The target was the NIPSNAP domain-containing protein from Chloroflexota bacterium.

Target sequence: MLQLRDYAIKAGEMAEWVDEWRTRIAPLRRKHGFEVVGAWTVEGADRFVWILRYVGTKSWEQADSEYYESPERKAMNPDPARHVASAATTLIQSVL

Starting minibinder sequence: SSLLSKKARKKIKKFLKKLKKAVKKDEEAKEEFVDKVFRETKKGGVETIVMTVPEESELIAVGVSSKDAKEISEEAQKLHTEYMGG

This is the structural model for those sequences.
């Protein structure tokens, strides 16, 4: 199962978001059985686009809930999510 | 097959009811604003969720009192952080 994630990042906060995402969010996602397929900024826009794949044995819903409820996610202070003004997630399928 | 857990959906649904009560606009404008804050669609087999944290000023602009606007904006941020925050 794959999710496309399109985040609107608050103006002026992209560099902080990317740093916190790369050093805290992405590694913890991997520990929880997620693969980060890719992550991109959109030139000329405050958008951060990334693709998550779940490669474990749980349901996506269970793994995602365990990630957000984990002590490590809750201990992220200040929370990286503060940089995100809007989050859009879409289920996507591979065609390869 | 859900992008959100049952727990998350229940909390978000309760928040959206509170938001809808606080917005002082006709029913169509009220529904439009609530949809801006949280929208879930299933169209042609594609499932999408969008959540947007409303700023205090945006809430005031749709008739929410200044006291309630701060509280509602903070609650939206908490839910977004807990379930949509990366």
């Amino acid at each position: 199962m794959l999710q496309l994630r399109d985040y609107a990042i608050k103006a002026g906060e992209m560099a902080e978001w990317v740093d916190e995402w790369r050093t805290r969010i992405a590694p913890l996602r991997r520990k929880h059985g997620f693969e980060v397929v890719g992550a991109w900024t959109v030139e000329g826009a405050d958008r951060f686009v990334w693709i998550l794949r779940y490669v474990g044995t749980k349901s996506w819903e269970q793994a995602d809930s365990e990630y957000y409820e984990s002590p490590e996610r809750k201990a992220m202070n200040p929370d990286p999510a503060r940089h995100v003004a809007s989050a859009a997630t879409t289920l996507i399928q591979s065609v390869l | 097959s859900s992008l959100l857990s049952k727990k998350a959906r229940k909390k978000i649904k309760k928040f959206l009811k509170k938001l809808k009560k606080a917005v002082k606009k006709d029913e169509e404008a009220k529904e439009e604003f609530v949809d801006k804050v949280f929208r879930e669609t299933k169209k042609g087999g594609v499932e999408t969720i969008v959540m947007t944290v409303p700023e205090e000023s945006e809430l005031i602009a749709v008739g929410v009192s200044s006291k309630d606007a701060k509280e509602i904006s903070e609650e939206a941020q908490k839910l977004h952080t807990e379930y949509m925050g990366g």

All structures and binding outcomes described here were computed rather than measured.

## Candidate 1: T52S

With T52S, predicted binding was essentially unchanged relative to the starting design, which remained the template for further replacements. In the binder's second strand, T52 had hydrogen-bonded to and packed against target S86. Serine only grazed target A85 and S86, and the backbone of binder M51 lost its hydrogen bond to S86. These contacts thus appeared dispensable, at least while the side chain stayed small and polar.

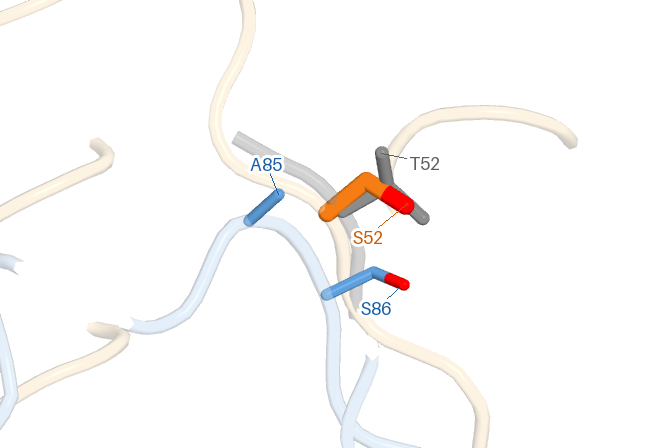
T52S beside target A85 and S86, with the old side chain in gray, the new one in orange and the target residues in blue. Dashes in these pictures mark polar contacts in a single prediction; the text goes by what most predictions agree on, which may be fewer bonds.

## Candidate 2: E27P

In the case of E27P, modelled binding stayed about where it was. Position 27, in the binder's second helix, made no persistent contact with the target as either glutamate or proline, which probably explained the tolerance of a residue that often disturbs helices. The template was kept.

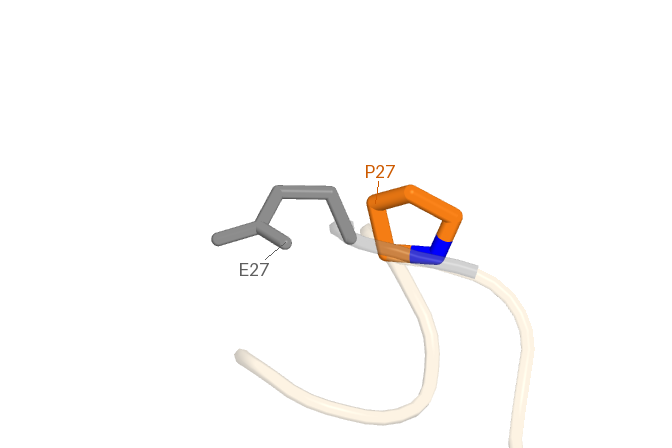
E27P, with no target residue near enough to be drawn.

## Candidate 3: I49V+G85A

Following I49V+G85A, the complex was predicted to be more stable, and this candidate became the template. In the second strand, valine preserved the backbone pairing that I49 had made with target T89. In the binder's C-terminal loop, G85 had formed backbone hydrogen bonds to target Y68 and R73; alanine kept only the latter but also packed against target A81 and V84. A methyl group meeting these nonpolar side chains was a plausible source of the gain, although this comparison could not separate the two replacements.

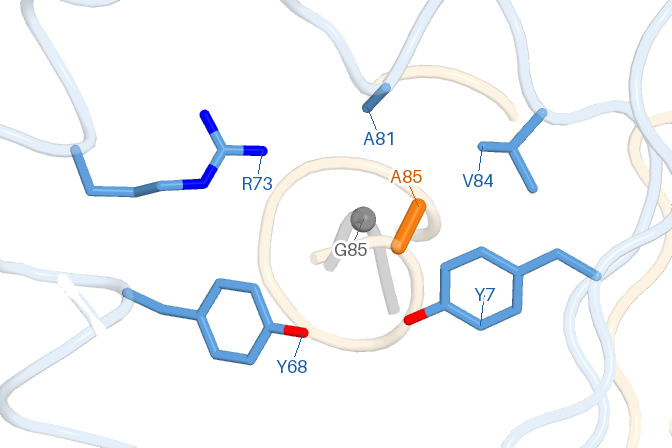
G85A with target Y7, Y68, R73, A81 and V84.

## Candidate 4: E47V

With E47V introduced, the computed affinity fell, and the replacement was discarded. Binder E47, in the second strand, had both paired with the backbone of target L91 and packed against that residue. Valine retained only the pairing. Although a hydrophobic residue might seem the natural partner for leucine, the longer, more flexible glutamate apparently suited this site better.

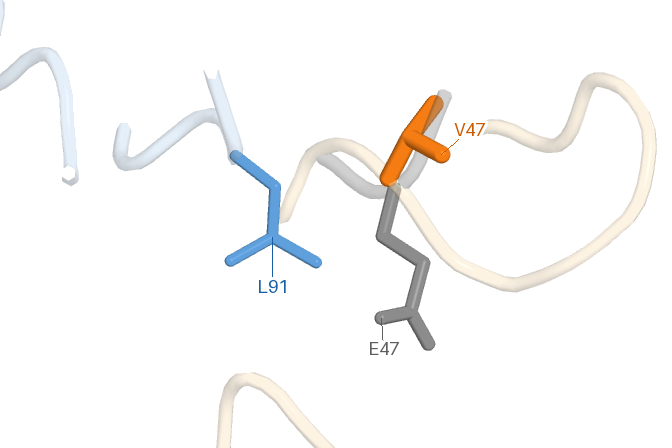
E47V beside target L91.

## Candidate 5: A85N

According to the model, A85N probably impaired recognition of the target, so the template kept its alanine. Asparagine still rested against target A81 and V84, and binder H80 gained a contact with target S86, but the backbone hydrogen bond from position 85 to target R73 disappeared. A larger, polar amide may have been difficult to accommodate on this nonpolar patch without shifting the terminal loop.

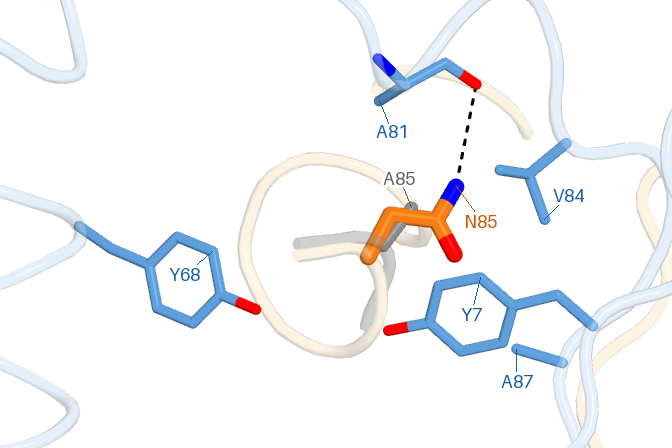
A85N with target Y7, Y68, A81, V84 and A87.

## Candidate 6: T81S

For T81S, predicted binding improved relative to the template, and the replacement was carried forward. In the binder's fourth helix, T81 had lain against target A81, whereas serine formed a hydrogen bond to target D79. Nearby, binder H80 gained packing against target S86. Removing the threonine methyl group may have freed the hydroxyl to approach the aspartate and allowed the helix to settle more favorably.

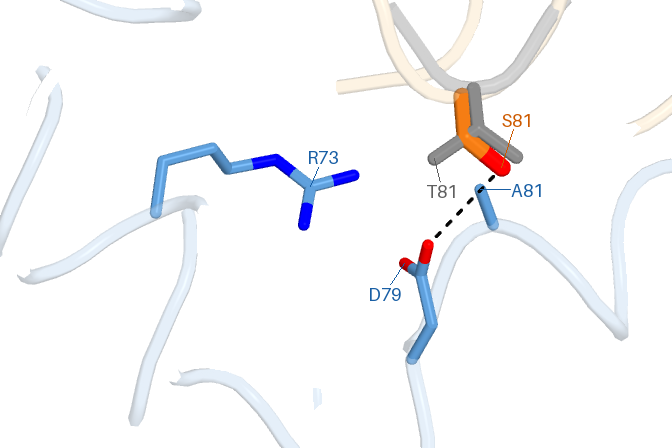
T81S with target R73, D79 and A81.

## Candidate 7: V46Q

As for V46Q, binding was expected to stay much where it was, and the template did not change. Binder V46, in the second strand, had made only glancing contact with target T90 and L91. The longer glutamine packed against T90, but the added contact brought no evident benefit.

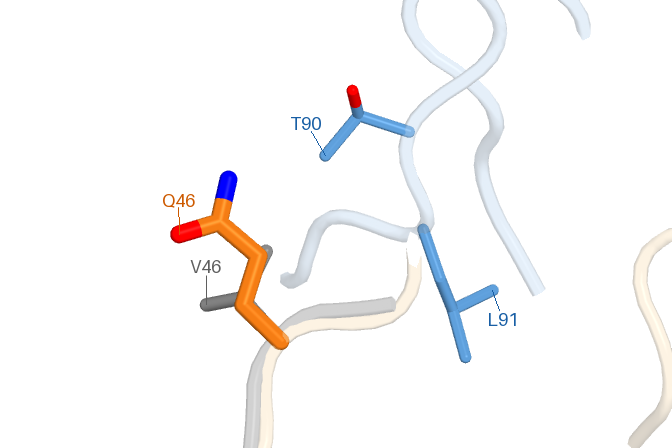
V46Q beside target T90 and L91.

## Candidate 8: V53W+Y83L

Following V53W+Y83L, the modelled complex was far less stable, and neither replacement was retained. Binder V53, in the loop after the second strand, had paired with the backbone of target A85, while Y83 in the fourth helix had only brushed target Y68. The candidate could not be placed reliably on the target, so its contacts could not be interpreted. The bulky tryptophan may have disrupted the end of the strand pairing, or losing the tyrosine may have unsettled the helix; the two effects were not distinguishable.

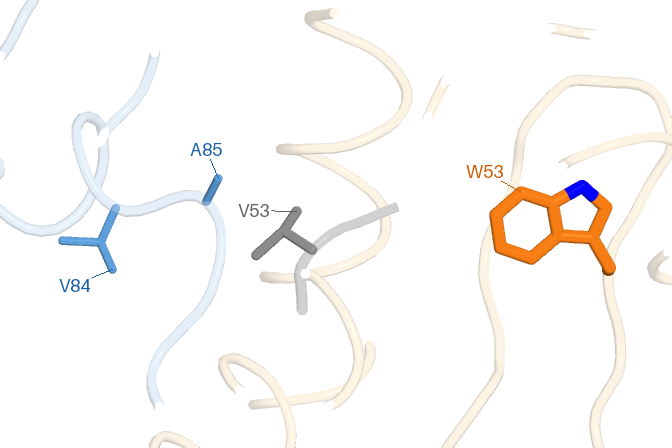
V53W, superimposed on the template's pose, with target V84 and A85.

## Candidate 9: H80Y

With H80Y introduced, the predicted affinity fell sharply, and the candidate was set aside. From the fourth helix, H80 had hydrogen-bonded to the backbone of target V84 and nestled against V84, S86 and A87. Tyrosine made no lasting contact, and binder M84 also lost its backbone hydrogen bond to target Y7 and its packing against A87. The compact imidazole ring seemed to provide a fit and a hydrogen-bonding geometry that the longer phenol could not reproduce.

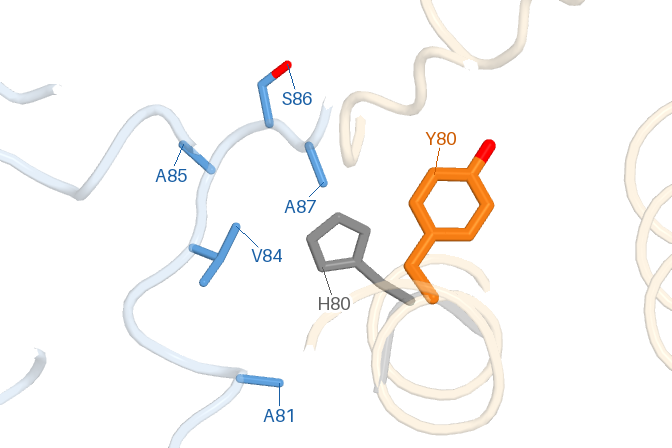
H80Y with target A81, V84, A85, S86 and A87.

## Candidate 10: V49T+A85G

In the model, V49T+A85G probably weakened recognition of the target, and the template stood. Threonine maintained the strand's backbone pairing with target T89. Glycine at binder position 85 recovered the backbone hydrogen bond to target Y68 but gave up the packing against A81 and V84. Contacts of binder L3 with target T89 and of binder H80 with target S86 were also lost. The result was consistent with a useful role for the alanine methyl group, though the more polar residue at position 49 could have contributed.

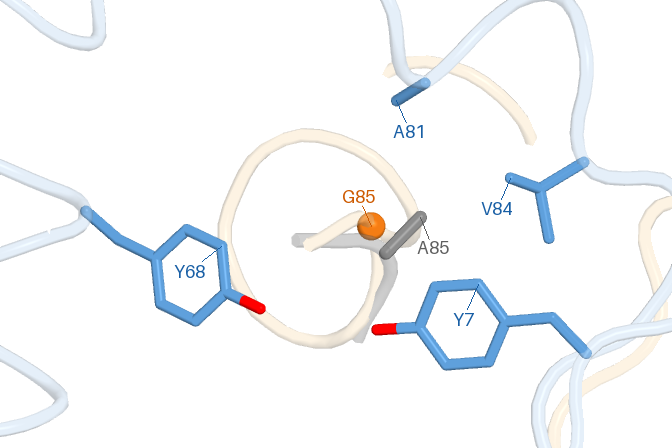
A85G with target Y7, Y68, A81 and V84.

## Candidate 11: M84F

M84F left predicted binding about unchanged relative to the template and was not adopted. At the end of the fourth helix, M84 had packed against target A87 and bonded through its backbone to target Y7. Phenylalanine lost the packing, kept that hydrogen bond and added another from its backbone to target Y68. The changes may have offset each other, leaving either large hydrophobic residue acceptable.

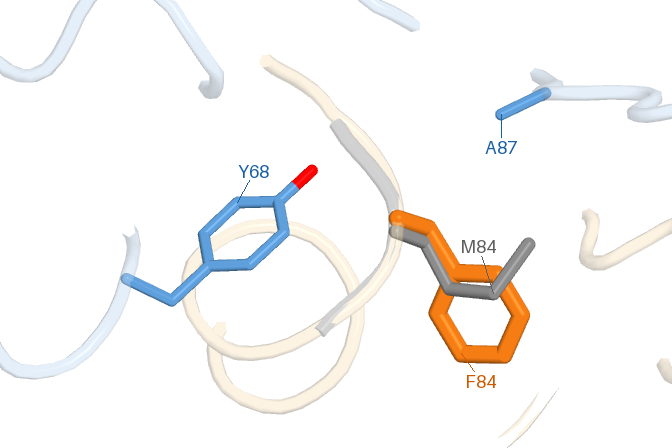
M84F with target Y68 and A87.

## Candidate 12: A85M

When it came to A85M, computed binding became worse, and alanine was retained. Methionine preserved the contacts with target R73, A81 and V84, and added packing against Y7 and a backbone hydrogen bond to Y68. However, binder H80 no longer packed against target V84 or A87, and binder M84 also lost its contact with A87. The long side chain appeared to gain its own contacts at the expense of those made by the adjoining helix.

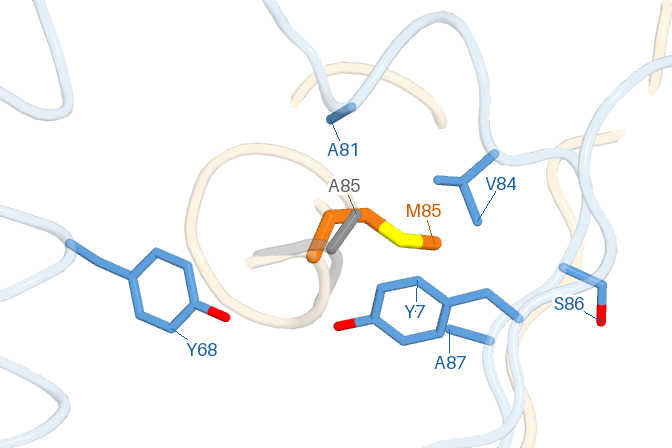
A85M with target Y7, Y68, A81, V84, S86 and A87.

## Candidate 13: E47I+A85G

After E47I+A85G, the complex was predicted to be much less stable, and the pair was rejected. Isoleucine kept both the backbone pairing and the packing that E47 had made with target L91. Glycine again exchanged packing against target A81 and V84 for a backbone hydrogen bond to Y68. Elsewhere, binder L3 and H80 lost their packing against target T89 and S86, respectively, and binder S81 lost its hydrogen bond to target D79. This wider loosening may have accounted for the large decline, but it could not be assigned to either replacement, and the contacts at position 47 offered no explanation.

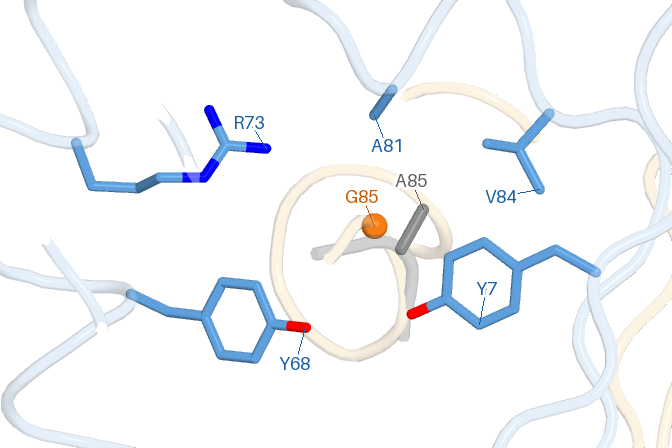
A85G with target Y7, Y68, R73, A81 and V84.

## Candidate 14: S5T

With S5T introduced, the expected affinity held roughly steady, and serine stayed in the template. In the loop before the binder's first helix, S5 had rested against target E61, whereas threonine only skimmed E61 and S65. Close packing at this position therefore seemed to contribute little.

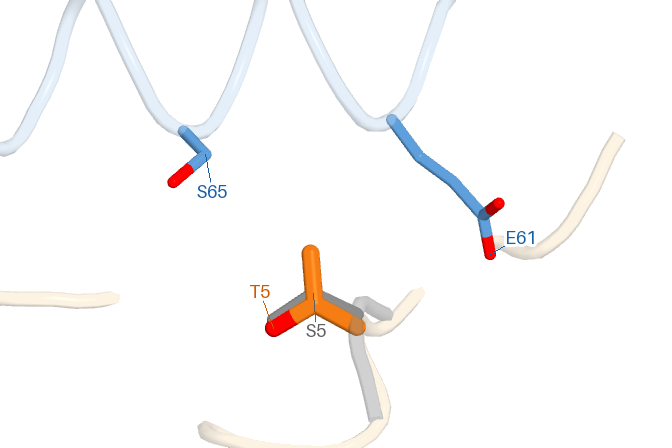
S5T beside target E61 and S65.

## Candidate 15: M51L

The model indicated that M51L probably enhanced recognition of the target, and this candidate became the template. In the second strand, leucine maintained the backbone pairing with target A87 but lacked the backbone hydrogen bond that M51 had made to target S86. The contacts did not explain the improvement. One possibility was that the less flexible leucine helped hold the strand in its binding conformation.

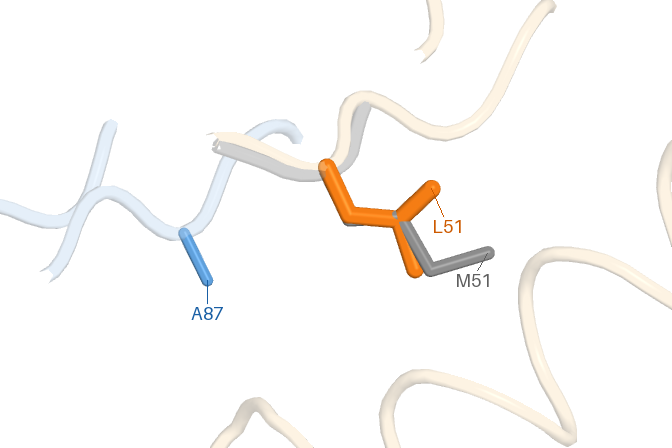
M51L beside target A87.

## Candidate 16: T52L

For T52L, predicted binding was greatly weakened relative to the template, which kept its threonine. T52 had supplied a hydrogen bond and packing to target S86; with leucine, no dependable binding arrangement emerged. Because serine had earlier given up those contacts at no clear cost, their loss alone was an unlikely cause. More plausibly, a larger, wholly nonpolar side chain did not fit beside the paired strands.

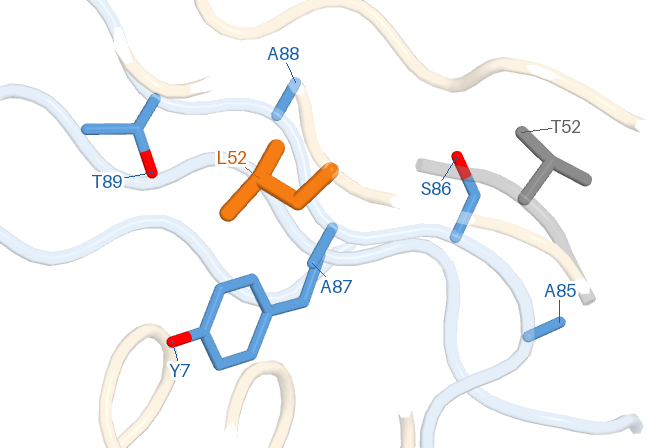
T52L, superimposed on the template's pose, with target Y7, A85, S86, A87, A88 and T89.

## Candidate 17: A85G

In the case of A85G alone, modelled binding worsened, and the replacement was not kept. Glycine once more bonded through its backbone to target Y68 and R73 without packing against A81 and V84, and binder L3 lost its contact with target T89. Binder Q77 gained hydrogen bonds to target K10 and the V84 backbone, along with packing against R82, but these did not compensate. This comparison isolated the advantage of alanine over glycine, which probably arose from its methyl packing, its more restrained backbone, or both.

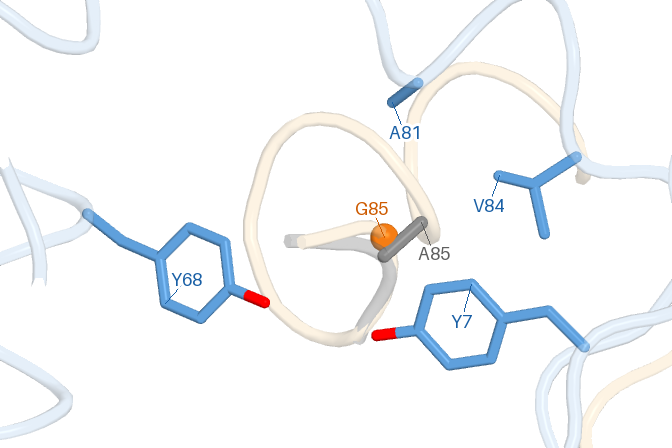
A85G with target Y7, Y68, A81 and V84.

## The final design and the target's preferences

The best design was candidate 15, which carried I49V+M51L+T81S+G85A. It was predicted to bind far better than the starting design, and its interface was modelled with confidence.

Final sequence: SSLLSKKARKKIKKFLKKLKKAVKKDEEAKEEFVDKVFRETKKGGVETVVLTVPEESELIAVGVSSKDAKEISEEAQKLHSEYMAG

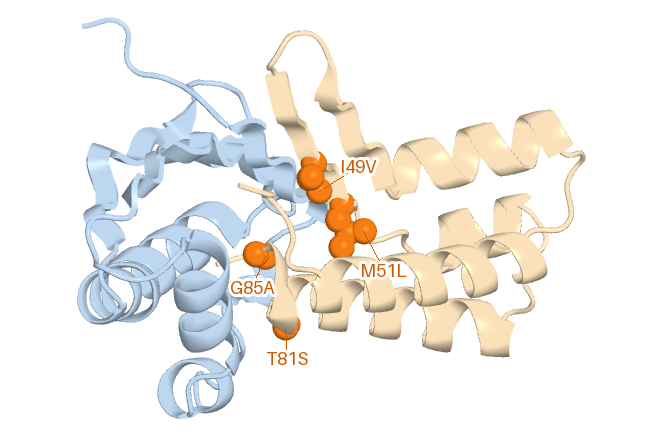
The whole final complex, with the target in pale blue, the binder in pale orange and the side chains that differ from the start as orange spheres.

The predictions favored a binder that paired with the target's strand, joining the backbones of binder residues 47, 49, 51 and 53 to target L91, T89, A87 and A85. Side chains still mattered: glutamate was preferred at 47 and leucine at 51, while valine served at 49 and 53. Between them, binder T48 and T52 hydrogen-bonded to target T90 and S86, and V50 lay against target A88, with position 52 favoring a small hydroxyl-bearing residue. Near the N terminus, binder L3 packed against the target's strands, the K6 backbone bonded to target E61, and K7 formed a salt bridge with target E69, although these three residues were never varied.

At the binder's C-terminal end, the predictions favored histidine at 80 against target V84, S86 and A87, serine at 81 to reach target D79, and alanine at 85 against target A81 and V84. Position 84 accepted methionine or phenylalanine, and the backbone of the terminal G86 bonded to target Y7, R29, Y67 and Y68. The predictions argued against valine at 47, leucine at 52, tyrosine at 80, and glycine, asparagine or methionine at 85, as well as the combinations V53W+Y83L and E47I+A85G. Overall, they favored compact side chains at the close-fitting positions, where added bulk tended to cost more than it gained.